Q: The target is a bacterial ArsR family transcriptional regulator: MPENDIFKALADPTRRSIFEKLAAGSMHASALREGMDISQSAMSQHLAVLRNAGLVSEQRQGRFMHYEVDPEGLAQIAGWLAKYRAYWPQRVDALKGLLKDMDQ

The starting design is a 90-residue minibinder: GFAEILARLLDLISPYLFAPEDEDEEEALERLRRRLRREIRRYFRDNDIDDADERRRITRRLRDALLRAVDFYTEAMKFFGGDDFFSRSQ

This is the structural model for those sequences.
């Protein structure tokens, strides 16, 4: 389910930080790493996850990759936030109760 | 292995969270519980896991991993739905 991929991609605090930076403006991968204590390979993996979920897009500019949020991905998120926001807390609480009882 | 069964359980959980079609939430939750239990029993059967202590240990690992995944989903929903991320992105 596409919603599941988007949630998995943004469940990581580092990926949420990256996405928020890109929402403020497109930038190089190297500029994204400024102020974040992560390796170049970790950043590349995070960006790949965000790209594969449809949340960011990339464009080559010389030897660097520019990243920006994908408007299509944002529209999809806005769509199901409007649909699910009211029911989410109750469903999550019920599910957590079920999971906590699994080993009985 | 473990990653495979975890992924299958997450695939069962996702429709409960993201595509609720049932009118009765209690029935939907009970149906999910039965499906999760069935998949775990199949995993034990298919992998010849008969020892009760091993079954409990694996079930606890699955429980803990699933709870972490649900926490991650909740954090993502709060990220978009809390102080309206979209309002700040304009």
């Amino acid at each position: 389910m596409p919603e599941n991929d988007i949630f998995k991609a943004l469940a990581d605090p580092t990926r949420r930080s990256i996405f928020e930076k890109l929402a403020a403006g497109s930038m190089h991968a190297s500029a994204l790493r400024e102020g974040m204590d992560i390796s170049q390979s970790a950043m590349s993996q995070h960006l790949a996850v965000l790209r594969n979920a449809g949340l960011v897009s990339e464009q080559r500019q010389g030897r660097f990759m520019h990243y920006e949020v994908d408007p299509e991905g944002l529209a999809q998120i806005a769509g199901w936030l409007a649909k699910y926001r009211a029911y989410w807390p109750q469903r999550v609480d019920a599910l957590k109760g079920l999971l906590k009882d699994m080993d009985q | 292995g473990f990653a495979e069964i975890l992924a299958r359980l997450l695939d069962l959980i996702s429709p409960y969270l993201f595509a609720p079609e049932d009118e009765d939430e209690e029935e939907a939750l009970e149906r999910l519980r039965r499906r999760l239990r069935r998949e775990i029993r199949r995993y034990f059967r298919d992998n010849d896991i008969d020892d009760a202590d091993e079954r409990r240990r694996i079930t606890r690992r699955l429980r803990d991993a699933l709870l972490r995944a649900v926490d991650f989903y909740t954090e993502a929903m709060k990220f978009f739905g809390g102080d309206d991320f979209f309002s700040r992105s304009q």

How does it sit?

A: Binder helices 1 and 3 provide most of the interface. Leu17, Phe18 and Tyr73 gather around the target's Trp88, while Leu66 and Leu67 meet its Leu99. All structures and binding outcomes here are computed predictions, not measurements.

Q: Taking that as the template, what does mutating binder tyrosine 73 to glutamate do?

A: The ranking hardly moves, so the template stays. Packing against target Phe7 and Trp88 gives way to glancing contact with Lys8 and Ala11, suggesting the ring is dispensable here.

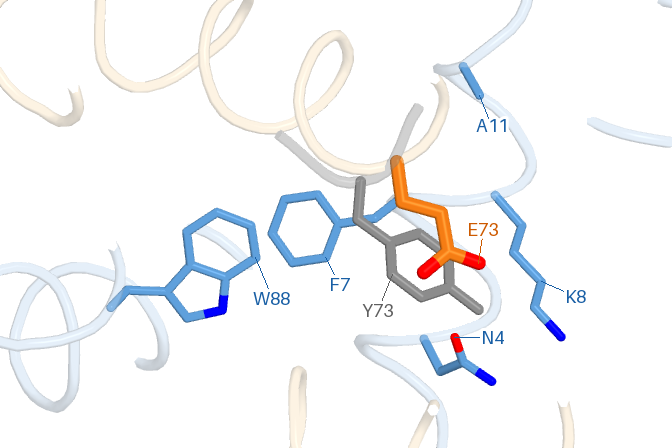
Tyrosine 73 (gray) to glutamate (orange), with target residues including Phe7 and Trp88 in blue. These views use one predicted model apiece and draw its polar contacts as dashes; the discussion ignores those that don't recur across predictions.

Q: And leucine 17 to tryptophan?

A: This candidate ranks worse. Leucine fits against target Trp88, Arg91 and Leu95, whereas the variant cannot be placed reliably. The larger ring may not fit.

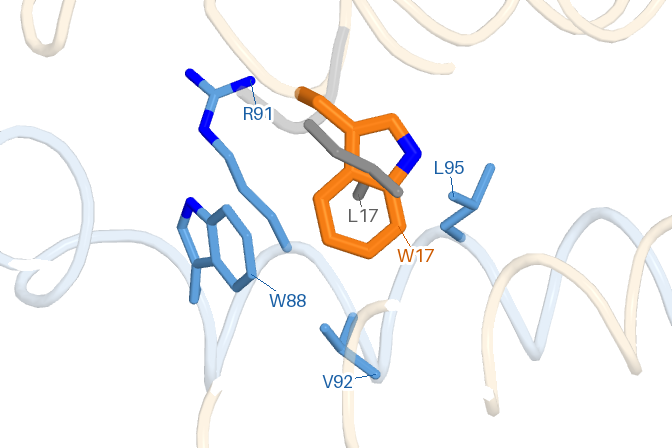
Leucine 17 to tryptophan, with target Trp88, Arg91 and Leu95.

Q: What about phenylalanine 80 to leucine, in helix 3?

A: Predicted affinity rises, making this the template. Leucine keeps target Ile77 and Leu81 and adds Phe7 and Leu10. Its branched shape probably suits this hydrophobic patch better than a flat ring.

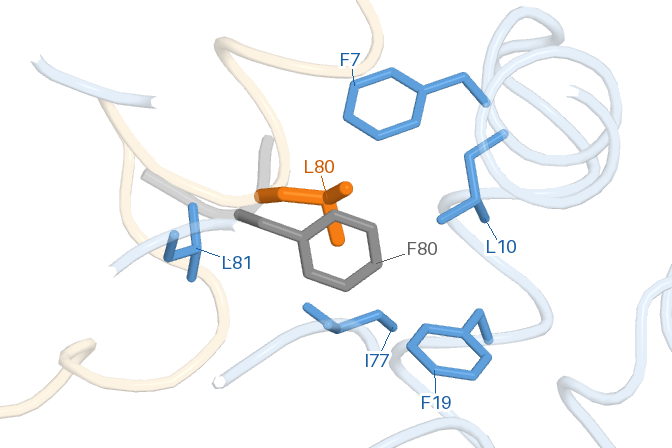
Phenylalanine 80 to leucine, with target Phe7, Leu10, Ile77 and Leu81.

Q: Alanine 19 to tryptophan, glutamate 21 to methionine, alanine 76 to tryptophan and phenylalanine 85 to valine?

A: Together they make a poorer predicted binder, with an uncertain pose. Binder Ala76 sits against target Phe7 and Leu10, where tryptophan could crowd, but no mutation is isolated.

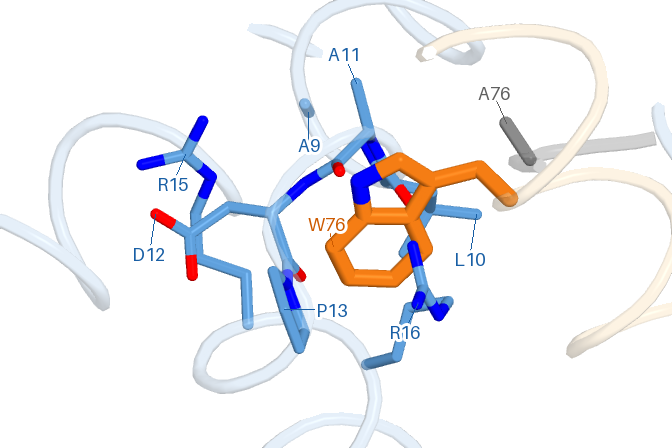
Alanine 76 to tryptophan, overlaid on the earlier pose, with target Leu10 and Ala11.

Q: How does arginine 60 to phenylalanine fare?

A: The modelled interaction gets weaker. This helix 3 position still touches target Asp103, but an uncharged ring cannot keep the salt bridge, a plausible cost in this template.

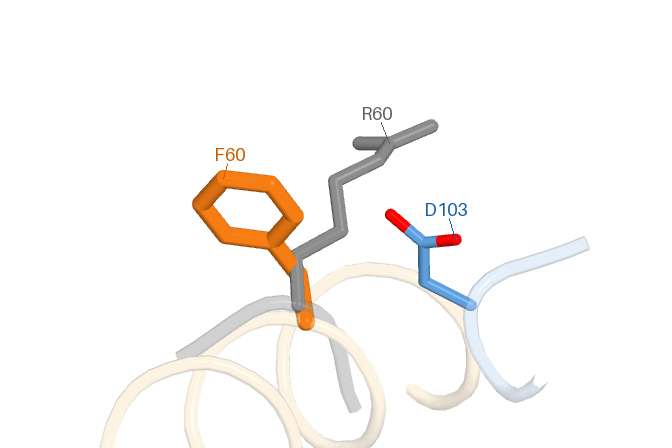
Arginine 60 to phenylalanine, with target Asp103.

Q: Phenylalanine 18 to tyrosine, leucine 32 to tryptophan, tyrosine 73 to asparagine and leucine 80 to valine?

A: That candidate ranks far worse and has no dependable pose. The template's Phe18, Tyr73 and Leu80 all touch target Phe7, so changing them together may dismantle one hydrophobic cluster.

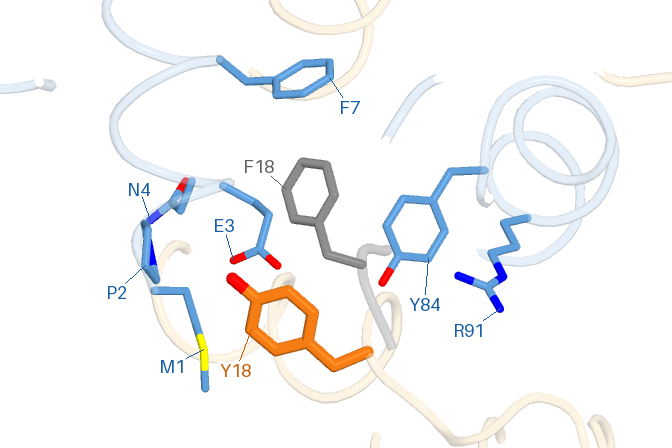
Phenylalanine 18 to tyrosine, overlaid on the earlier pose, with target Glu3, Phe7 and Tyr84.

Q: Glutamate 21 to leucine, with aspartate 84 to asparagine?

A: Predicted binding is about level, and neither is kept. Binder loop residue 21 trades target Tyr87 for Arg91, while position 84 in helix 4 makes no lasting contact either way.

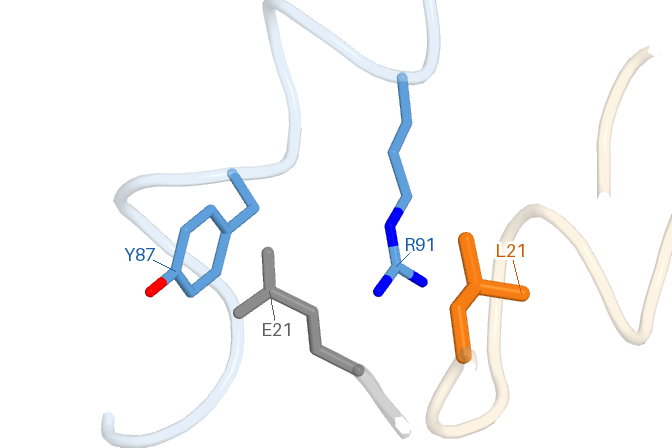
Glutamate 21 to leucine, with target Tyr87 and Arg91.

Q: Arginine 33 to tyrosine, with phenylalanine 72 to alanine?

A: This is a far better predicted binder and becomes the template. Tyr33, in helix 2, retains target Leu98, and Ala72 settles against target Ala11, which phenylalanine only grazed. Less bulk may let helix 3 sit closer, though either mutation could be responsible. The gain comes despite losing binder Arg60's salt bridge.

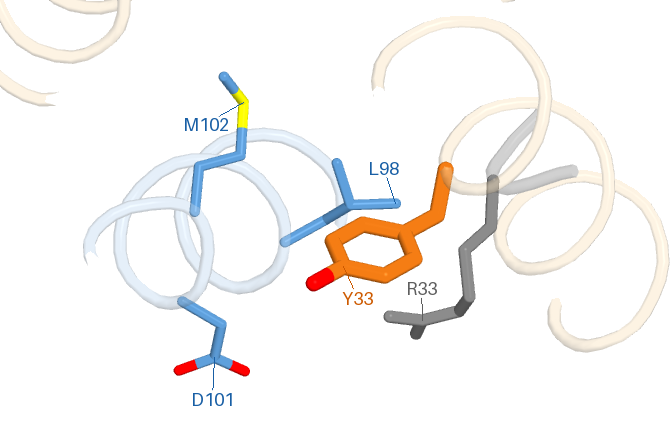
Arginine 33 to tyrosine, with target Leu98, Asp101 and Met102.

Q: In helix 3, threonine 59 to isoleucine, alanine 72 to arginine, threonine 74 to valine and phenylalanine 79 to leucine?

A: Predicted affinity falls. Ile59 adds target Asp103, Val74 leans on target Trp88 and Val92, and the other two keep their partners. However, binder Tyr73 and Ala76 lose packing on target Trp88 and Phe7 respectively, perhaps outweighing those additions.

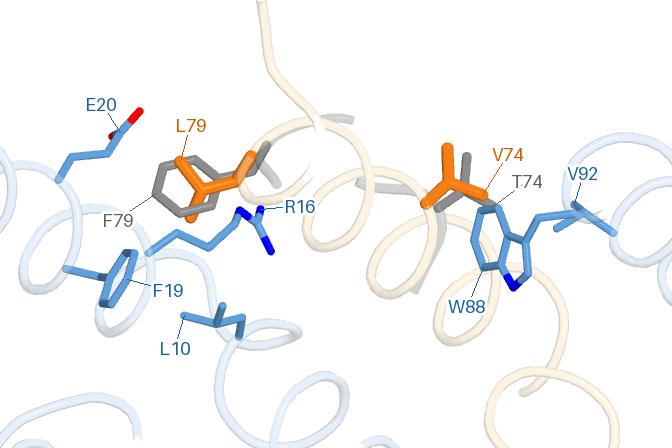
Phenylalanine 79 to leucine and threonine 74 to valine, with target Phe19, Trp88 and Val92.

Q: Leucine 17 to glycine, leucine 29 to methionine, tyrosine 73 to leucine and phenylalanine 85 to leucine?

A: By the model, this candidate is far less likely to bind, and its placement is unresolved. Glycine removes a side chain that meets target Trp88 and Leu95 and may loosen helix 1, though the other mutations could contribute.

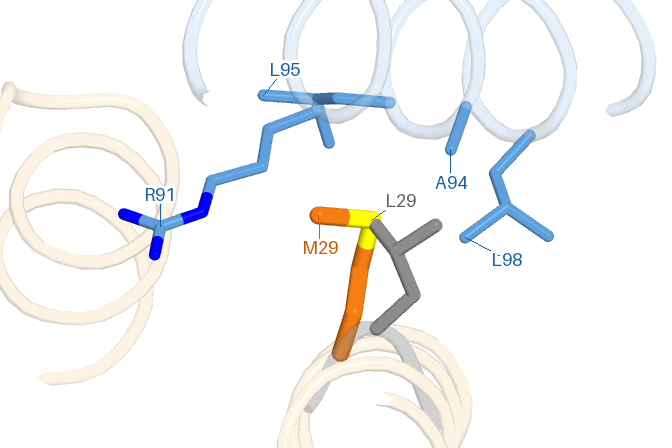
Leucine 29 to methionine, with target Ala94 and Leu98.

Q: Leucine 32 to phenylalanine, with aspartate 83 to glutamate?

A: The pair ranks far worse. Where leucine skimmed target Leu95, Phe32 presses on Leu95, Leu98 and Leu99, while binder residue 83 still has no steady partner. Binder Ile13 loses target Leu95, but the contacts don't explain so large a drop.

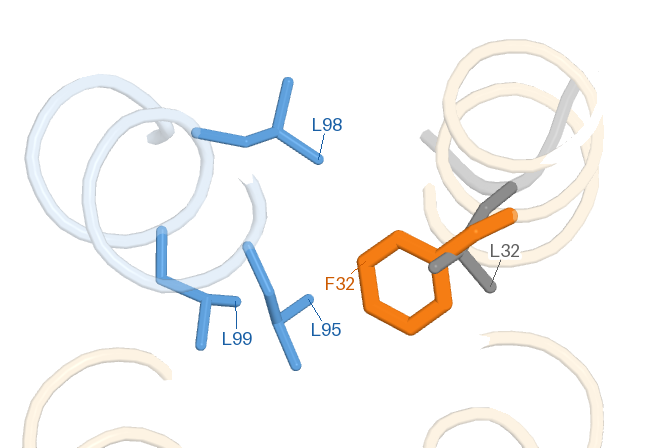
Leucine 32 to phenylalanine, with target Leu95, Leu98 and Leu99.

Q: Leucine 17 to lysine, with arginine 60 to proline?

A: The modelled interaction gets much weaker. Lys17 gives up target Trp88 and Leu95, and Pro60 only brushes target Asp103. A charge at a hydrophobic site and a proline within a helix are both plausible causes.

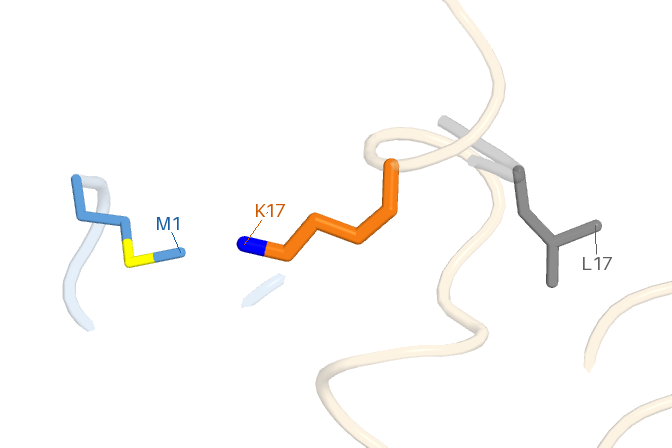
Leucine 17 to lysine, with the old binder overlaid on the new pose and target Met1 drawn.

Q: Tyrosine 33 to isoleucine, isoleucine 40 to asparagine, alanine 72 to phenylalanine and threonine 74 to tyrosine?

A: Predicted affinity falls sharply. Binder positions 33 and 72 keep their partners and Tyr74 rests on target Trp88 and Val92, but Asn40 loses target Met102. Lost hydrophobic packing and extra bulk on helix 3 may both matter.

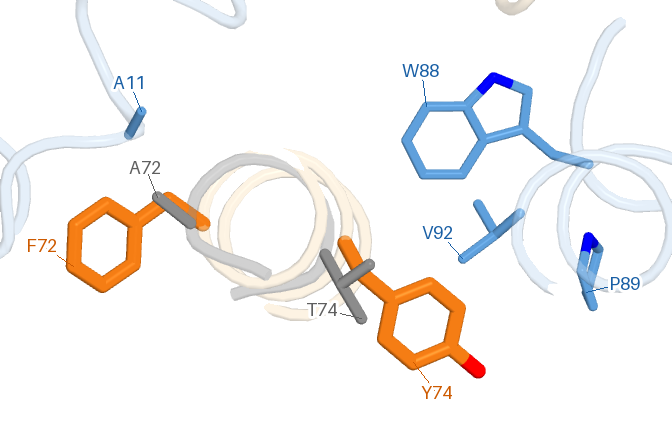
Threonine 74 to tyrosine and alanine 72 to phenylalanine, with target Ala11, Trp88 and Val92.

Q: What does leucine 36 to tyrosine do in helix 2?

A: It gives a poorer predicted binder. Light contact with target Leu98 and Leu99 becomes firmer contact with Leu99 and Met102, yet binder Tyr16 and Phe18 lose hydrogen bonds. The ring may shift how the binder sits.

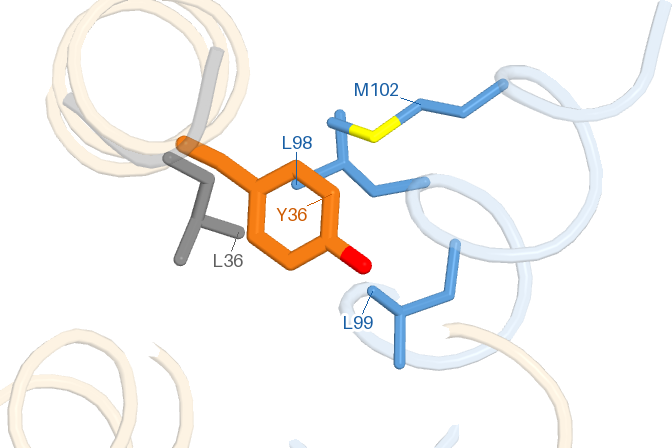
Leucine 36 to tyrosine, with target Leu98, Leu99 and Met102.

Q: Alanine 7 to glutamate, serine 14 to alanine, alanine 19 to glycine and glutamate 21 to proline?

A: This candidate ranks better and becomes the template. Glu7 gains a salt bridge to target Lys8, while Ala14 stays against target Asn4 without serine's hydrogen bond. In the loop, Gly19 makes a backbone hydrogen bond to target Arg91, and Pro21 meets target Tyr84 and Tyr87. Charge pairing and loop shape may both help.

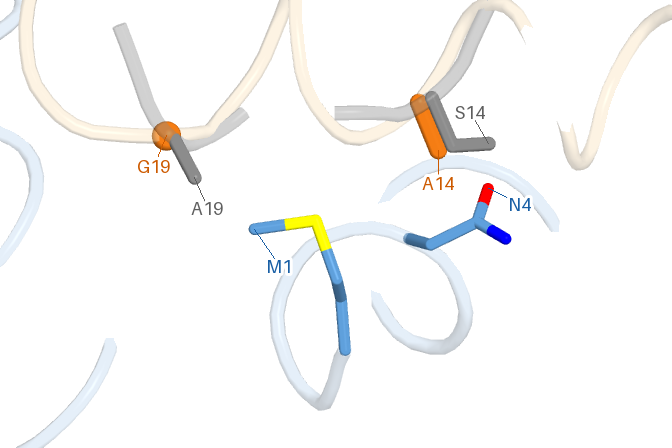
Serine 14 to alanine and alanine 19 to glycine, with target Met1 and Asn4.

Q: Proline 15 to aspartate, with tyrosine 33 to arginine?

A: Binding becomes less likely, by the model. Asp15 swaps packing on target Met1 for a hydrogen bond to Asn4. Arg33 keeps target Leu98 but loses Met102 and the hydrogen bond to Asp101's backbone. Binder Glu7's salt bridge also goes, and either mutation could be at fault.

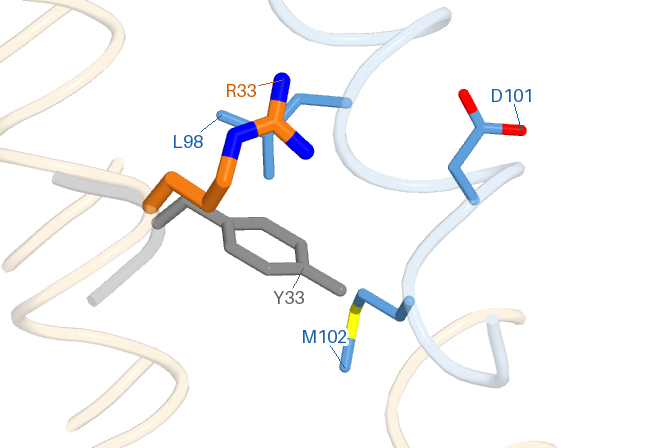
Tyrosine 33 to arginine, with target Leu98, Asp101 and Met102.

Q: Those same two mutations, plus alanine 14 to serine and aspartate 22 to glutamate?

A: This also ranks worse than the template. Asp15 and Arg33 behave as before, Ser14 only skims target Asn4 and Lys8, and Glu22 just reaches target Arg91. These light contacts apparently cannot compensate.

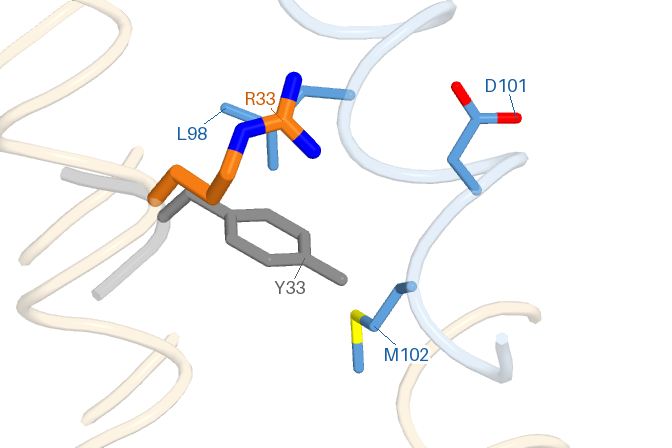
Tyrosine 33 to arginine in this candidate, with target Leu98, Asp101 and Met102.

Q: Which design ranks best overall?

A: The template that includes Glu7 and Pro21: GFAEILERLLDLIAPYLFGPPDEDEEEALERLYRRLRREIRRYFRDNDIDDADERRRITRRLRDALLRAVDAYTEAMKFLGGDDFFSRSQ

It carries Glu7, Ala14, Gly19, Pro21, Tyr33, Ala72 and Leu80, ranks far better than the start, and has a confidently predicted interface.

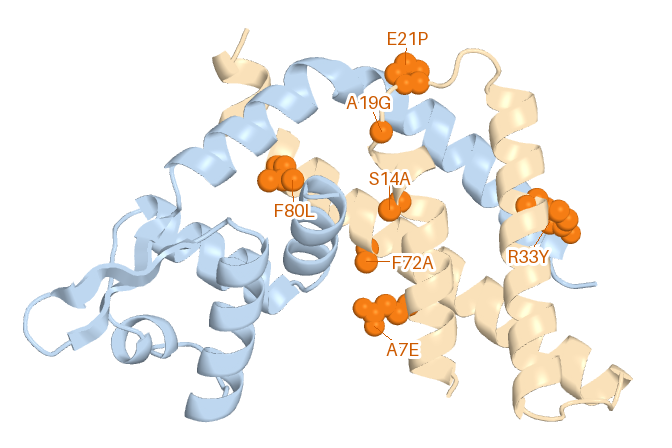
The final complex, target pale blue and binder pale orange, with side chains changed from the start as orange spheres.

Q: What does this target want from a binder?

A: The predictions favor hydrophobic side chains of fitting size: Leu17 against target Trp88 and Leu95, Phe18 and Leu80 around target Phe7, and Leu66 and Leu67 along target Leu99. Small residues at binder positions 72 and 76, tyrosine at 33, and a loop with Gly19 and Pro21 also look favorable, though that evidence comes from combined mutations. Binder Glu7, Asp71 and Arg63 complement the charges of target Lys8, Lys96 and Asp103.

The predictions argue against tryptophan at binder position 17, and probably glycine or lysine there too. They also disfavor aromatic bulk at 36 and probably 32, where added contact accompanies a poorer ranking.